# Designing an antibody against a Pseudomonas helix-turn-helix regulator

The target was a helix-turn-helix transcriptional regulator from Pseudomonas, or possibly one domain of it. Its site comprised a mostly helical stretch near the N-terminus, a largely looped segment, and a later helix bearing acidic side chains.

Target sequence: MLGLQQQTRADKMNQNLLKFETVAAKVQLSRKSIYDKIRNNQFPKPRKLGRASRWIESEINDWIQLLPTSASV

Starting antibody Fv: VH: EVKLEESGGGLVQPGGSMKLSCATSGFSFDKRWMDWVRQSPEKGLEWVAEILNKEKKYATYYAESVKGRFTISRDDSKRRVYLQMNTLRAEDTGIYYCTGNARNINFIAYWGQGTLVTVSA VL: DVVMTQTPLSLPVSLGNQASISCRSSQSLVDSLGTNHLHWYLQKPGQSPKLLIYKAYIRASGVPDRFSGSGSGTDFTLKISRVEAEDLGVYFCSQDLSYPITFGSGTKLEIK

This is the structural model for those sequences.
């Protein structure tokens, strides 16, 4: 695998995994809201580690930084 | 509101030089990777250059077609990114967009309005 | 270089109908953690490109839910369930897993 993949821009990223509780704290949303957004393709999906769900921290950080400003009324 | 505003484009003769500037606001500029992308009818969208943030030591990357001729740079205190273009060729003609990436995953998330560069005798 | 191939290049569609745009890459765009580094942009007439969908499936904020992205690895699809006049323009896919960053040639969505 490693010898077939190009060394890339992705290799320059931090690759931390987050538990749900940390994700919820970072985005300040309920479990229901997060999973509703996942269902609606509006939030990064977790990876499965056995039965556990883990989120990639950089994906969560990007999602936060792509939130709109509240300019519209 | 994120804003990216390019300037410095215009008409230039082959072999000439030009420096593009991009003023930015509305995001944490110092944490972003920044890119230039150009667009022409012949080649469509073509990535030109990228400069990483301070954490990544401002590393730079270039498309092969511009390597050695173009230099990307940034000034974090002014929240600006630049593209110095030397030894310009007709095939460098196009609209040049300043683009900003999402933090950490580094995909292009924001585009400026573009500035036209025309390289013509 | 990773070649991005979009089909069709021109897509005439009646308002209210579904549109489907394909993007294929010459190399896998999935990283070691399963993230697909494939993004969709819309360039409306007279405008610069704007982010539509990132990491294959995540809709950017403000993008209507009639837009959906799917696929993994080398084959990706953008669907618009009910095309509206504001959806007209050129759709581009892009990969940024490896240098150089590359774009598809675009799909022009037109009303028939």

All structures and binding outcomes here were computed, and none was measured experimentally. Numbering runs sequentially along each chain. Antibody residues are labelled heavy-chain or light-chain, and unlabelled residues belong to the target. Each variant was built on and compared with the current lead, initially the starting Fv.

1. Heavy-chain p.Ile105Pro with light-chain p.Val30Phe, p.Tyr54Ile and p.Leu97Tyr was a predicted setback. The complex could not be modelled reliably, so the cause stayed uncertain. In CDR-H3, heavy-chain Ile105 had made a backbone hydrogen bond to Asp62, which proline, lacking an amide hydrogen, may have been unable to supply.

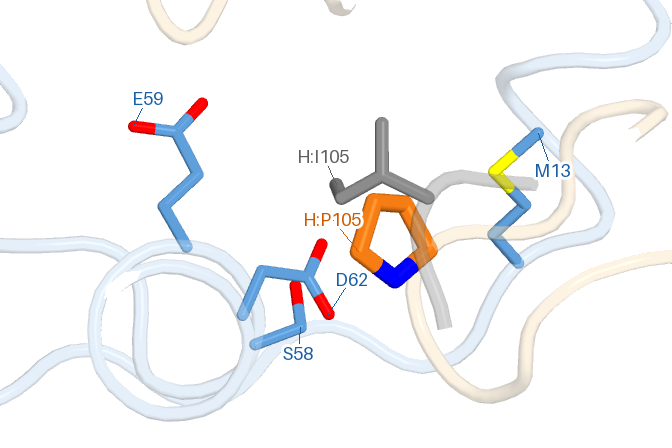
Heavy-chain p.Ile105Pro near Met13, Ser58, Glu59 and Asp62, with the old side chain gray, the new one orange and target residues blue. Only one of the repeated predictions is pictured each time, with dashes for its possible hydrogen bonds; the discussion ignores those that don't recur across predictions.

2. For the variant combining heavy-chain p.Lys56Asp and p.Phe107Met with light-chain p.Thr35Leu and p.Asp96Trp, predicted binding strength persisted. Heavy-chain Asp56 gained a salt bridge to Lys12, while light-chain Trp96 gave up one to Arg9. Light-chain Leu35 traded hydrogen bonds to Arg47 and Glu59 for packing against Ile56 and Glu59. Gains and losses may have cancelled.

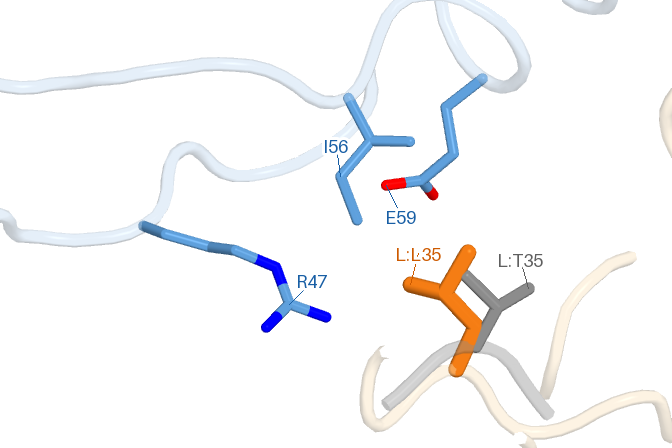
Light-chain p.Thr35Leu near Arg47, Ile56 and Glu59.

3. With light-chain p.Val30His, p.His37Leu and p.Arg59Tyr introduced, predicted affinity fell. Light-chain Tyr59, in CDR-L2, kept the backbone pairing with Asn41 but lost both of arginine's hydrogen bonds to Asn40. Light-chain Leu37 also lost histidine's packing against Met13. Either loss could have contributed.

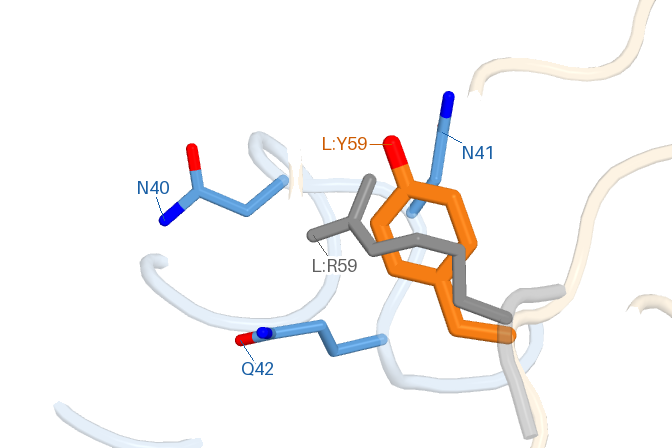
Light-chain p.Arg59Tyr near Asn40, Asn41 and Gln42.

4. Light-chain p.Asp31Trp with p.Tyr57Phe tended to worsen modelled binding, and no dependable structure emerged. Light-chain Asp31 had only grazed Ala10, whereas light-chain Tyr57 had hydrogen-bonded to the Lys45 backbone. Added bulk or the missing hydroxyl were possible causes.

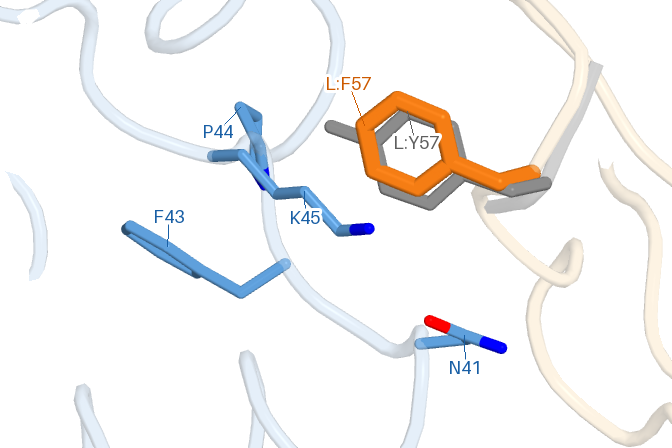
Light-chain p.Tyr57Phe near Asn41, Phe43, Pro44 and Lys45.

5. Light-chain p.Thr35Lys, p.Ile58Thr and p.Arg59Asn were together predicted to weaken binding. The antibody's placement was again uncertain. The original residues had bonded to Arg47 and Glu59, packed along Gln42 to Pro44, and bonded to Asn40 and Asn41, respectively, so several neighbouring contacts were at risk at once.

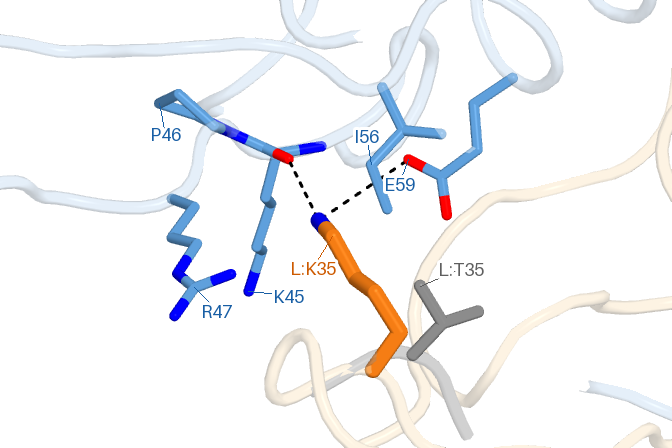
Light-chain p.Thr35Lys near Lys45, Arg47, Ile56 and Glu59.

6. For heavy-chain p.Arg32Lys, p.Arg103Gln and p.Asn104Tyr with light-chain p.Val30Glu, the predicted call was improved binding, making this the current lead. Heavy-chain Tyr104 lay against Ser58, Asn61 and Asp62, which asparagine had merely brushed. It and heavy-chain Gln103 each added a backbone hydrogen bond to Asp62, and the glutamine bonded to Gln65 as heavy-chain Lys32 let go. Closer CDR-H3 engagement with this helix plausibly outweighed the losses.

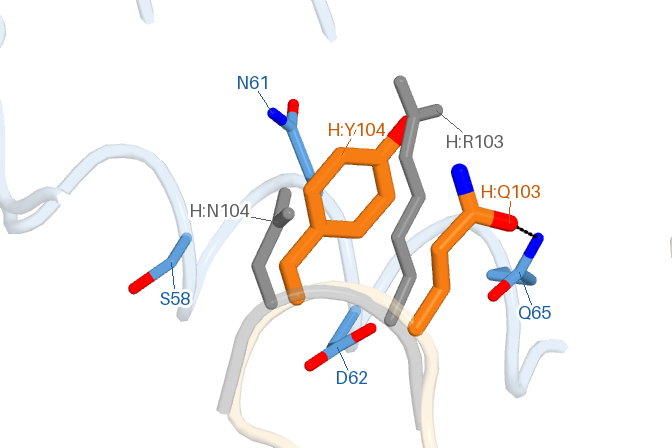
Heavy-chain p.Asn104Tyr and p.Arg103Gln near Ser58, Asn61, Asp62 and Gln65.

7. Heavy-chain p.Ala102Ser with light-chain p.Tyr54Phe and p.Ser61Asp was a large predicted setback. Light-chain Asp61 lost serine's hydrogen bond to the Leu66 backbone, perhaps because a carboxylate cannot donate one. Yet heavy-chain Ser102 gained a bond to Asp62 and light-chain Phe54 still touched Leu66, so the contacts hardly explained the size of the drop.

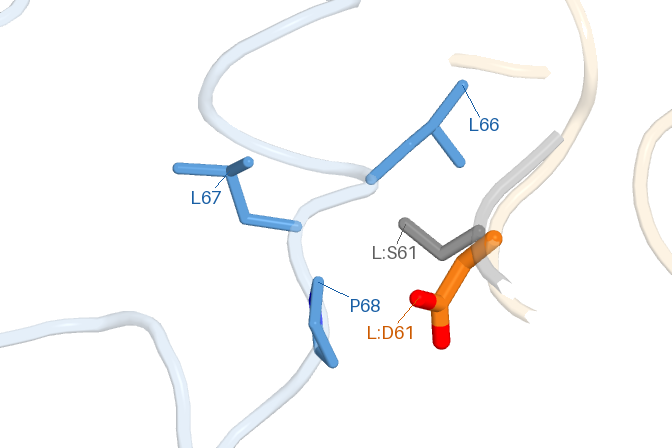
Light-chain p.Ser61Asp near Leu66, Leu67 and Pro68.

8. For the variant with light-chain p.Gly34Tyr and p.Tyr57Phe, computed binding strength shrank. Light-chain Tyr34, like glycine, only skimmed Arg47. Light-chain Phe57 kept its packing but lost the hydrogen bond to the Lys45 backbone. Together with variant 4, this suggested that the hydroxyl mattered, although neither variant isolated it.

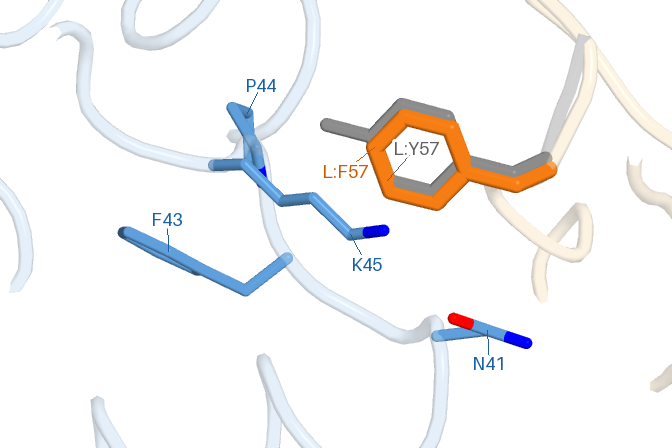
Light-chain p.Tyr57Phe beside Asn41, Pro44 and Lys45.

9. With heavy-chain p.Gln103Thr and p.Ile105Tyr and light-chain p.Arg59Gly and p.Tyr99Phe introduced, predicted affinity fell. The antibody shifted, and both mutated CDR-H3 residues lost their backbone bonds to Asp62. Heavy-chain Tyr105 left that helix for Lys12, perhaps for lack of room, while light-chain Gly59 lost the bonds to Asn40.

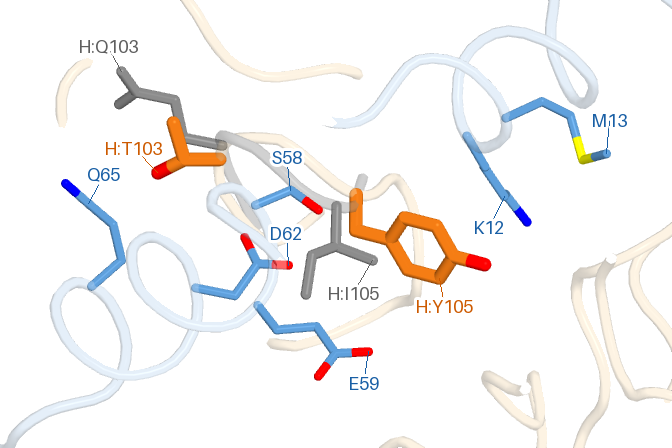
Heavy-chain p.Ile105Tyr and p.Gln103Thr near Lys12, Glu59, Asp62 and Gln65.

10. Light-chain p.Leu97Val with p.Ser98Lys tended to leave modelled binding alone, and the current lead stayed. In CDR-L3, light-chain Val97 preserved the backbone pairing with Arg9 and Ala10, which need not depend on a particular side chain. Light-chain Lys98 reached Thr8 without evident benefit.

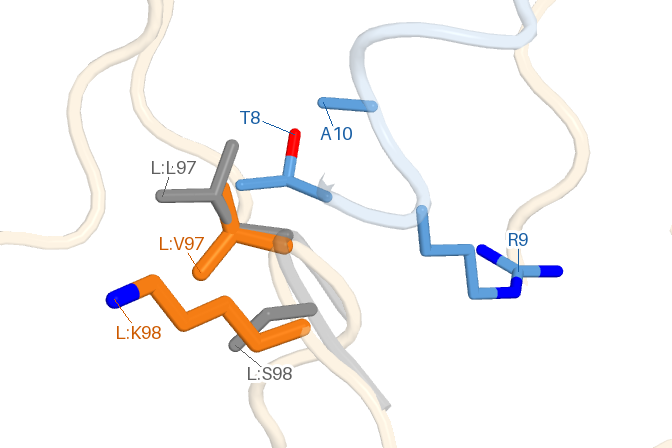
Light-chain p.Leu97Val and p.Ser98Lys near Thr8, Arg9 and Ala10.

11. Light-chain p.Tyr54Phe with p.Pro100Val was predicted to leave binding about unchanged. Light-chain Phe54, in the framework, kept Leu66 and added Trp63, while light-chain position 100 remained out of contact. This hydroxyl seemed dispensable, which pointed suspicion toward the other mutations in variant 7.

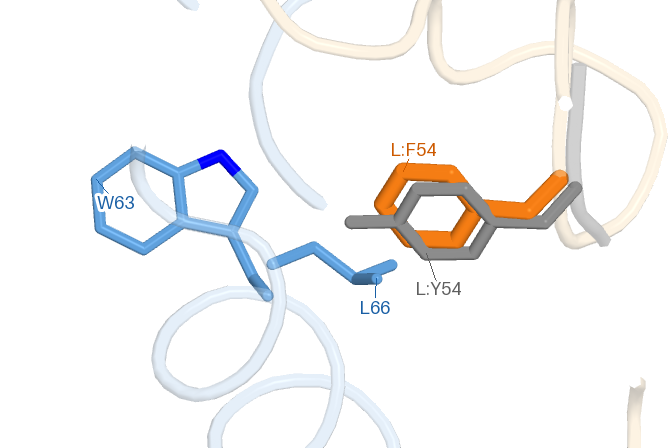
Light-chain p.Tyr54Phe near Trp63 and Leu66.

12. For light-chain p.Ile58Leu with p.Asp96Gln, the prediction was stronger binding, and this became the current lead. Light-chain Leu58 spread across Gln42, Phe43 and Pro44, where isoleucine had by then touched only Pro44. Light-chain Gln96 surrendered the salt bridge to Arg9 but kept its backbone bond, and heavy-chain Asn101 gained a bond to Arg9. That salt bridge appeared expendable, perhaps because heavy-chain Glu50 already paired with the arginine.

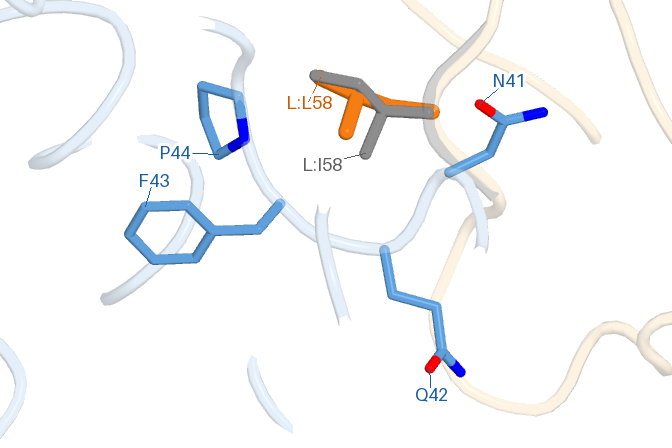
Light-chain p.Ile58Leu near Gln42, Phe43 and Pro44.

13. Heavy-chain p.Ile105Ser with light-chain p.Ser32Arg and p.Thr35Ser was a predicted improvement and became the current lead. Heavy-chain Ser105 gave up isoleucine's packing but added a side-chain hydrogen bond to Asp62 alongside the backbone one. A small hydroxyl donor plausibly suited this acidic surface. Light-chain Ser35 kept its bonds to Arg47 and Glu59, and light-chain Arg32 only grazed Asp11.

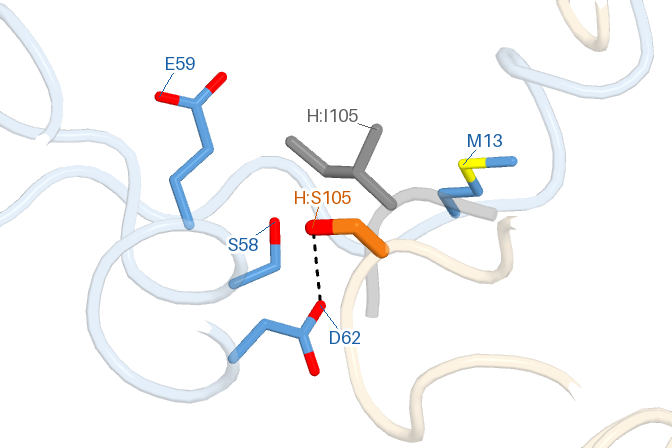
Heavy-chain p.Ile105Ser near Met13, Ser58, Glu59 and Asp62.

14. For the variant with heavy-chain p.Ser105Tyr and light-chain p.Ser98Glu, predicted binding strength shrank sharply. Heavy-chain Tyr105 pressed against Met13, Gln15, Ile56, Ser58 and Glu59 but lost the side-chain bond to Asp62, and light-chain Glu98 touched Thr8. Broader contact did not ensure a better prediction: the ring may have crowded the site, though the glutamate could also have contributed.

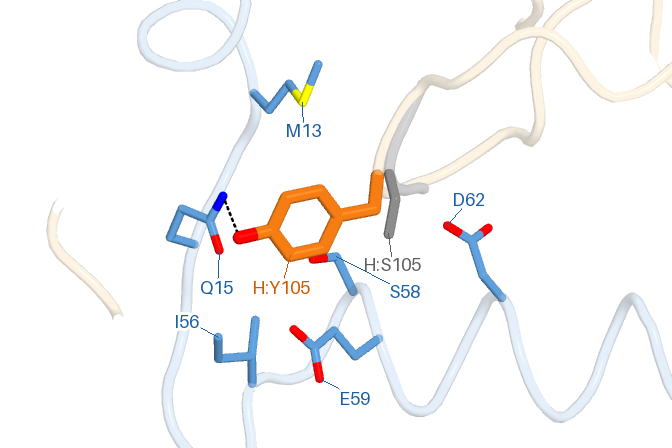
Heavy-chain p.Ser105Tyr near Met13, Gln15, Ile56, Glu59 and Asp62.

15. With heavy-chain p.Ser105Gly and light-chain p.Ser35Arg, p.Tyr54Ser and p.Ala60Pro introduced, computed affinity fell. Heavy-chain Gly105 had no side chain to bond with Asp62, and light-chain Ser54 lost Leu66. Light-chain Arg35 exchanged hydrogen bonds to Arg47 and Glu59 for ones to Gln15 and Ser58; its positive charge may have been unwelcome near Arg47.

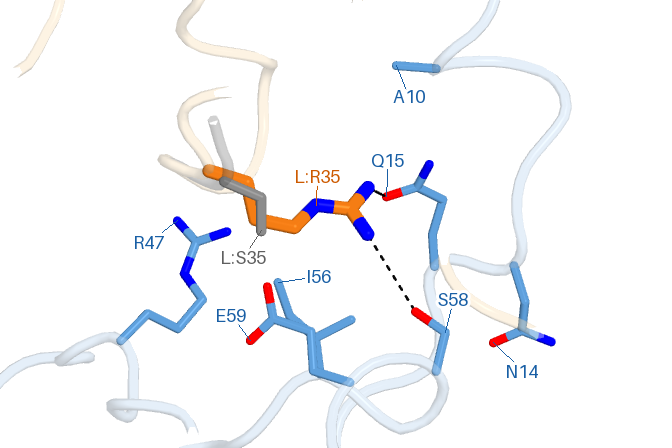
Light-chain p.Ser35Arg near Gln15, Arg47, Ser58 and Glu59.

16. Heavy-chain p.Tyr104Ser with light-chain p.Leu33Thr, p.Gln96Leu and p.Ile101Ala tended to worsen modelled binding, and the antibody moved. Heavy-chain Ser104 lost tyrosine's packing and backbone bond to Asp62. Light-chain Leu96 and light-chain Ala101 both released Arg9, and light-chain Thr33 lost Gln15. Loosening both sides of the site probably contributed.

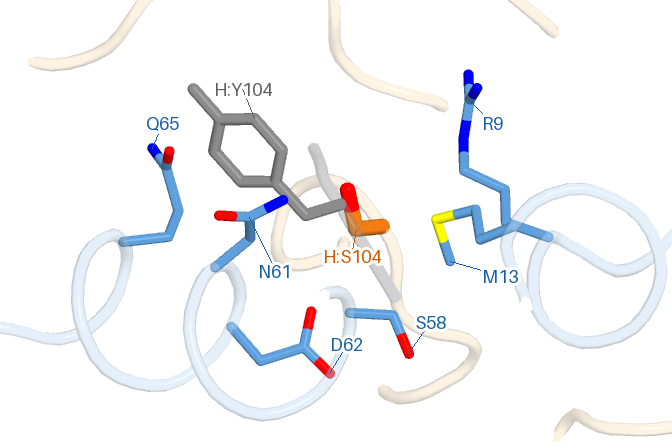
Heavy-chain p.Tyr104Ser near Ser58, Asn61 and Asp62.

17. Heavy-chain p.Asn106Gly with light-chain p.Ala60Leu was predicted to strengthen binding and became the current lead. Heavy-chain Gly106 shed its contact with Met13 but kept the backbone bond to Arg9. Light-chain Leu60 packed against Leu66, which alanine had scarcely reached. Better hydrophobic cover, a more accommodating CDR-H3, or both may have helped.

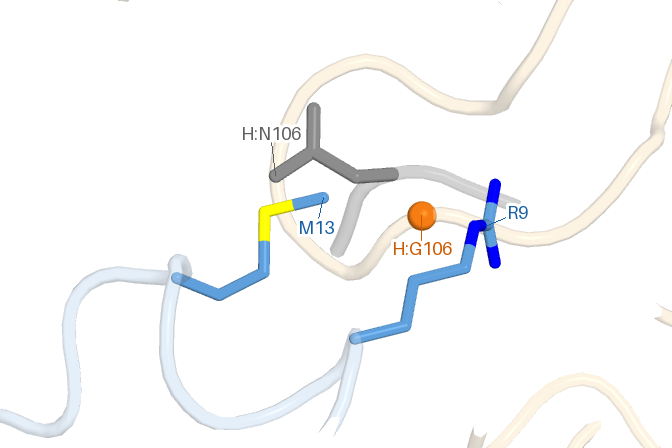
Heavy-chain p.Asn106Gly near Arg9 and Met13.

18. For heavy-chain p.Leu52Arg with p.Gly106Ala, the predicted call was little change, so neither mutation was kept. Heavy-chain Ala106 retained the backbone bond and added packing against Arg9, while heavy-chain Trp33 lost Arg9 and Met13. Heavy-chain Arg52 made only glancing contacts. Glycine's flexibility therefore seemed inessential.

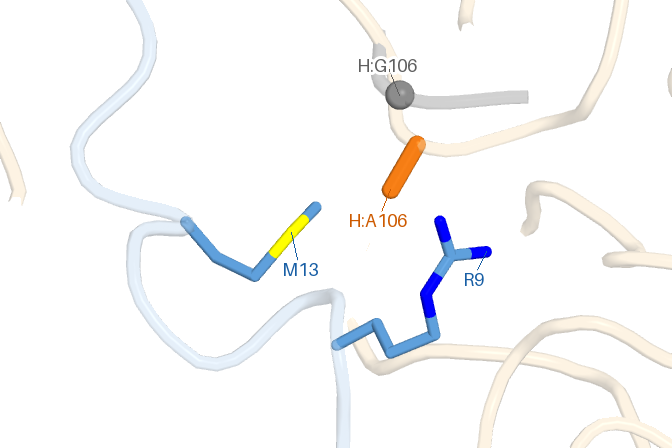
Heavy-chain p.Gly106Ala near Arg9 and Met13.

Variant 17 was the best overall, carrying the mutations of variants 6, 12, 13 and 17. Its interface was modelled with confidence, and its predicted binding was far better than that of the starting Fv.

Final antibody Fv: VH: EVKLEESGGGLVQPGGSMKLSCATSGFSFDKKWMDWVRQSPEKGLEWVAEILNKEKKYATYYAESVKGRFTISRDDSKRRVYLQMNTLRAEDTGIYYCTGNAQYSGFIAYWGQGTLVTVSA VL: DVVMTQTPLSLPVSLGNQASISCRSSQSLEDRLGSNHLHWYLQKPGQSPKLLIYKAYLRLSGVPDRFSGSGSGTDFTLKISRVEAEDLGVYFCSQQLSYPITFGSGTKLEIK

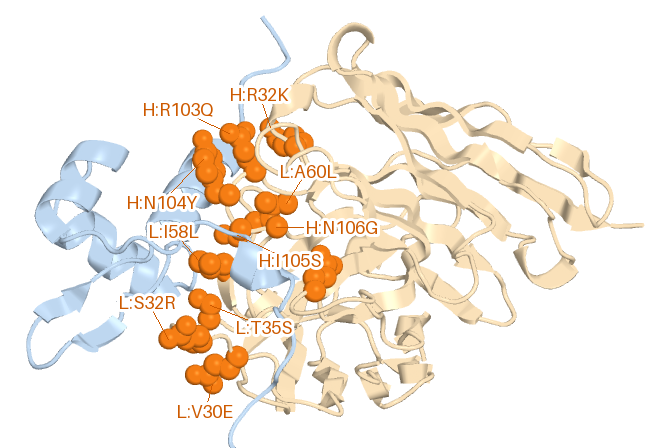
The final complex, with the target pale blue, the antibody pale orange and side chains that differ from the start as orange spheres.

Because mutations came in groups, the preferences of single positions remained inferences. At the acidic helix, the predictions favored CDR-H3 backbone bonds converging on Asp62, with heavy-chain Gln103 bonding to Gln65, aromatic heavy-chain Tyr104 lying along the helix, and small, polar heavy-chain Ser105. Leu66 suited hydrophobic cover from an aromatic ring at light-chain position 54, light-chain Leu60 and heavy-chain Phe107.

Around Arg9 and Lys12, the favored arrangement combined acidic heavy-chain Glu50, aromatic heavy-chain Trp33 and heavy-chain Tyr61, and backbone bonds from CDR-L3 and a small residue at heavy-chain position 106. From Asn40 to Arg47, it paired hydrogen bonds from light-chain Arg59, light-chain Tyr57 and light-chain Ser35 with packing from light-chain Leu58.

The predictions argued against tyrosine, proline or glycine at heavy-chain position 105, long basic side chains at light-chain position 35, and replacing light-chain Tyr57 or light-chain Arg59, with added caution over heavy-chain p.Ala102Ser and light-chain p.Ser61Asp.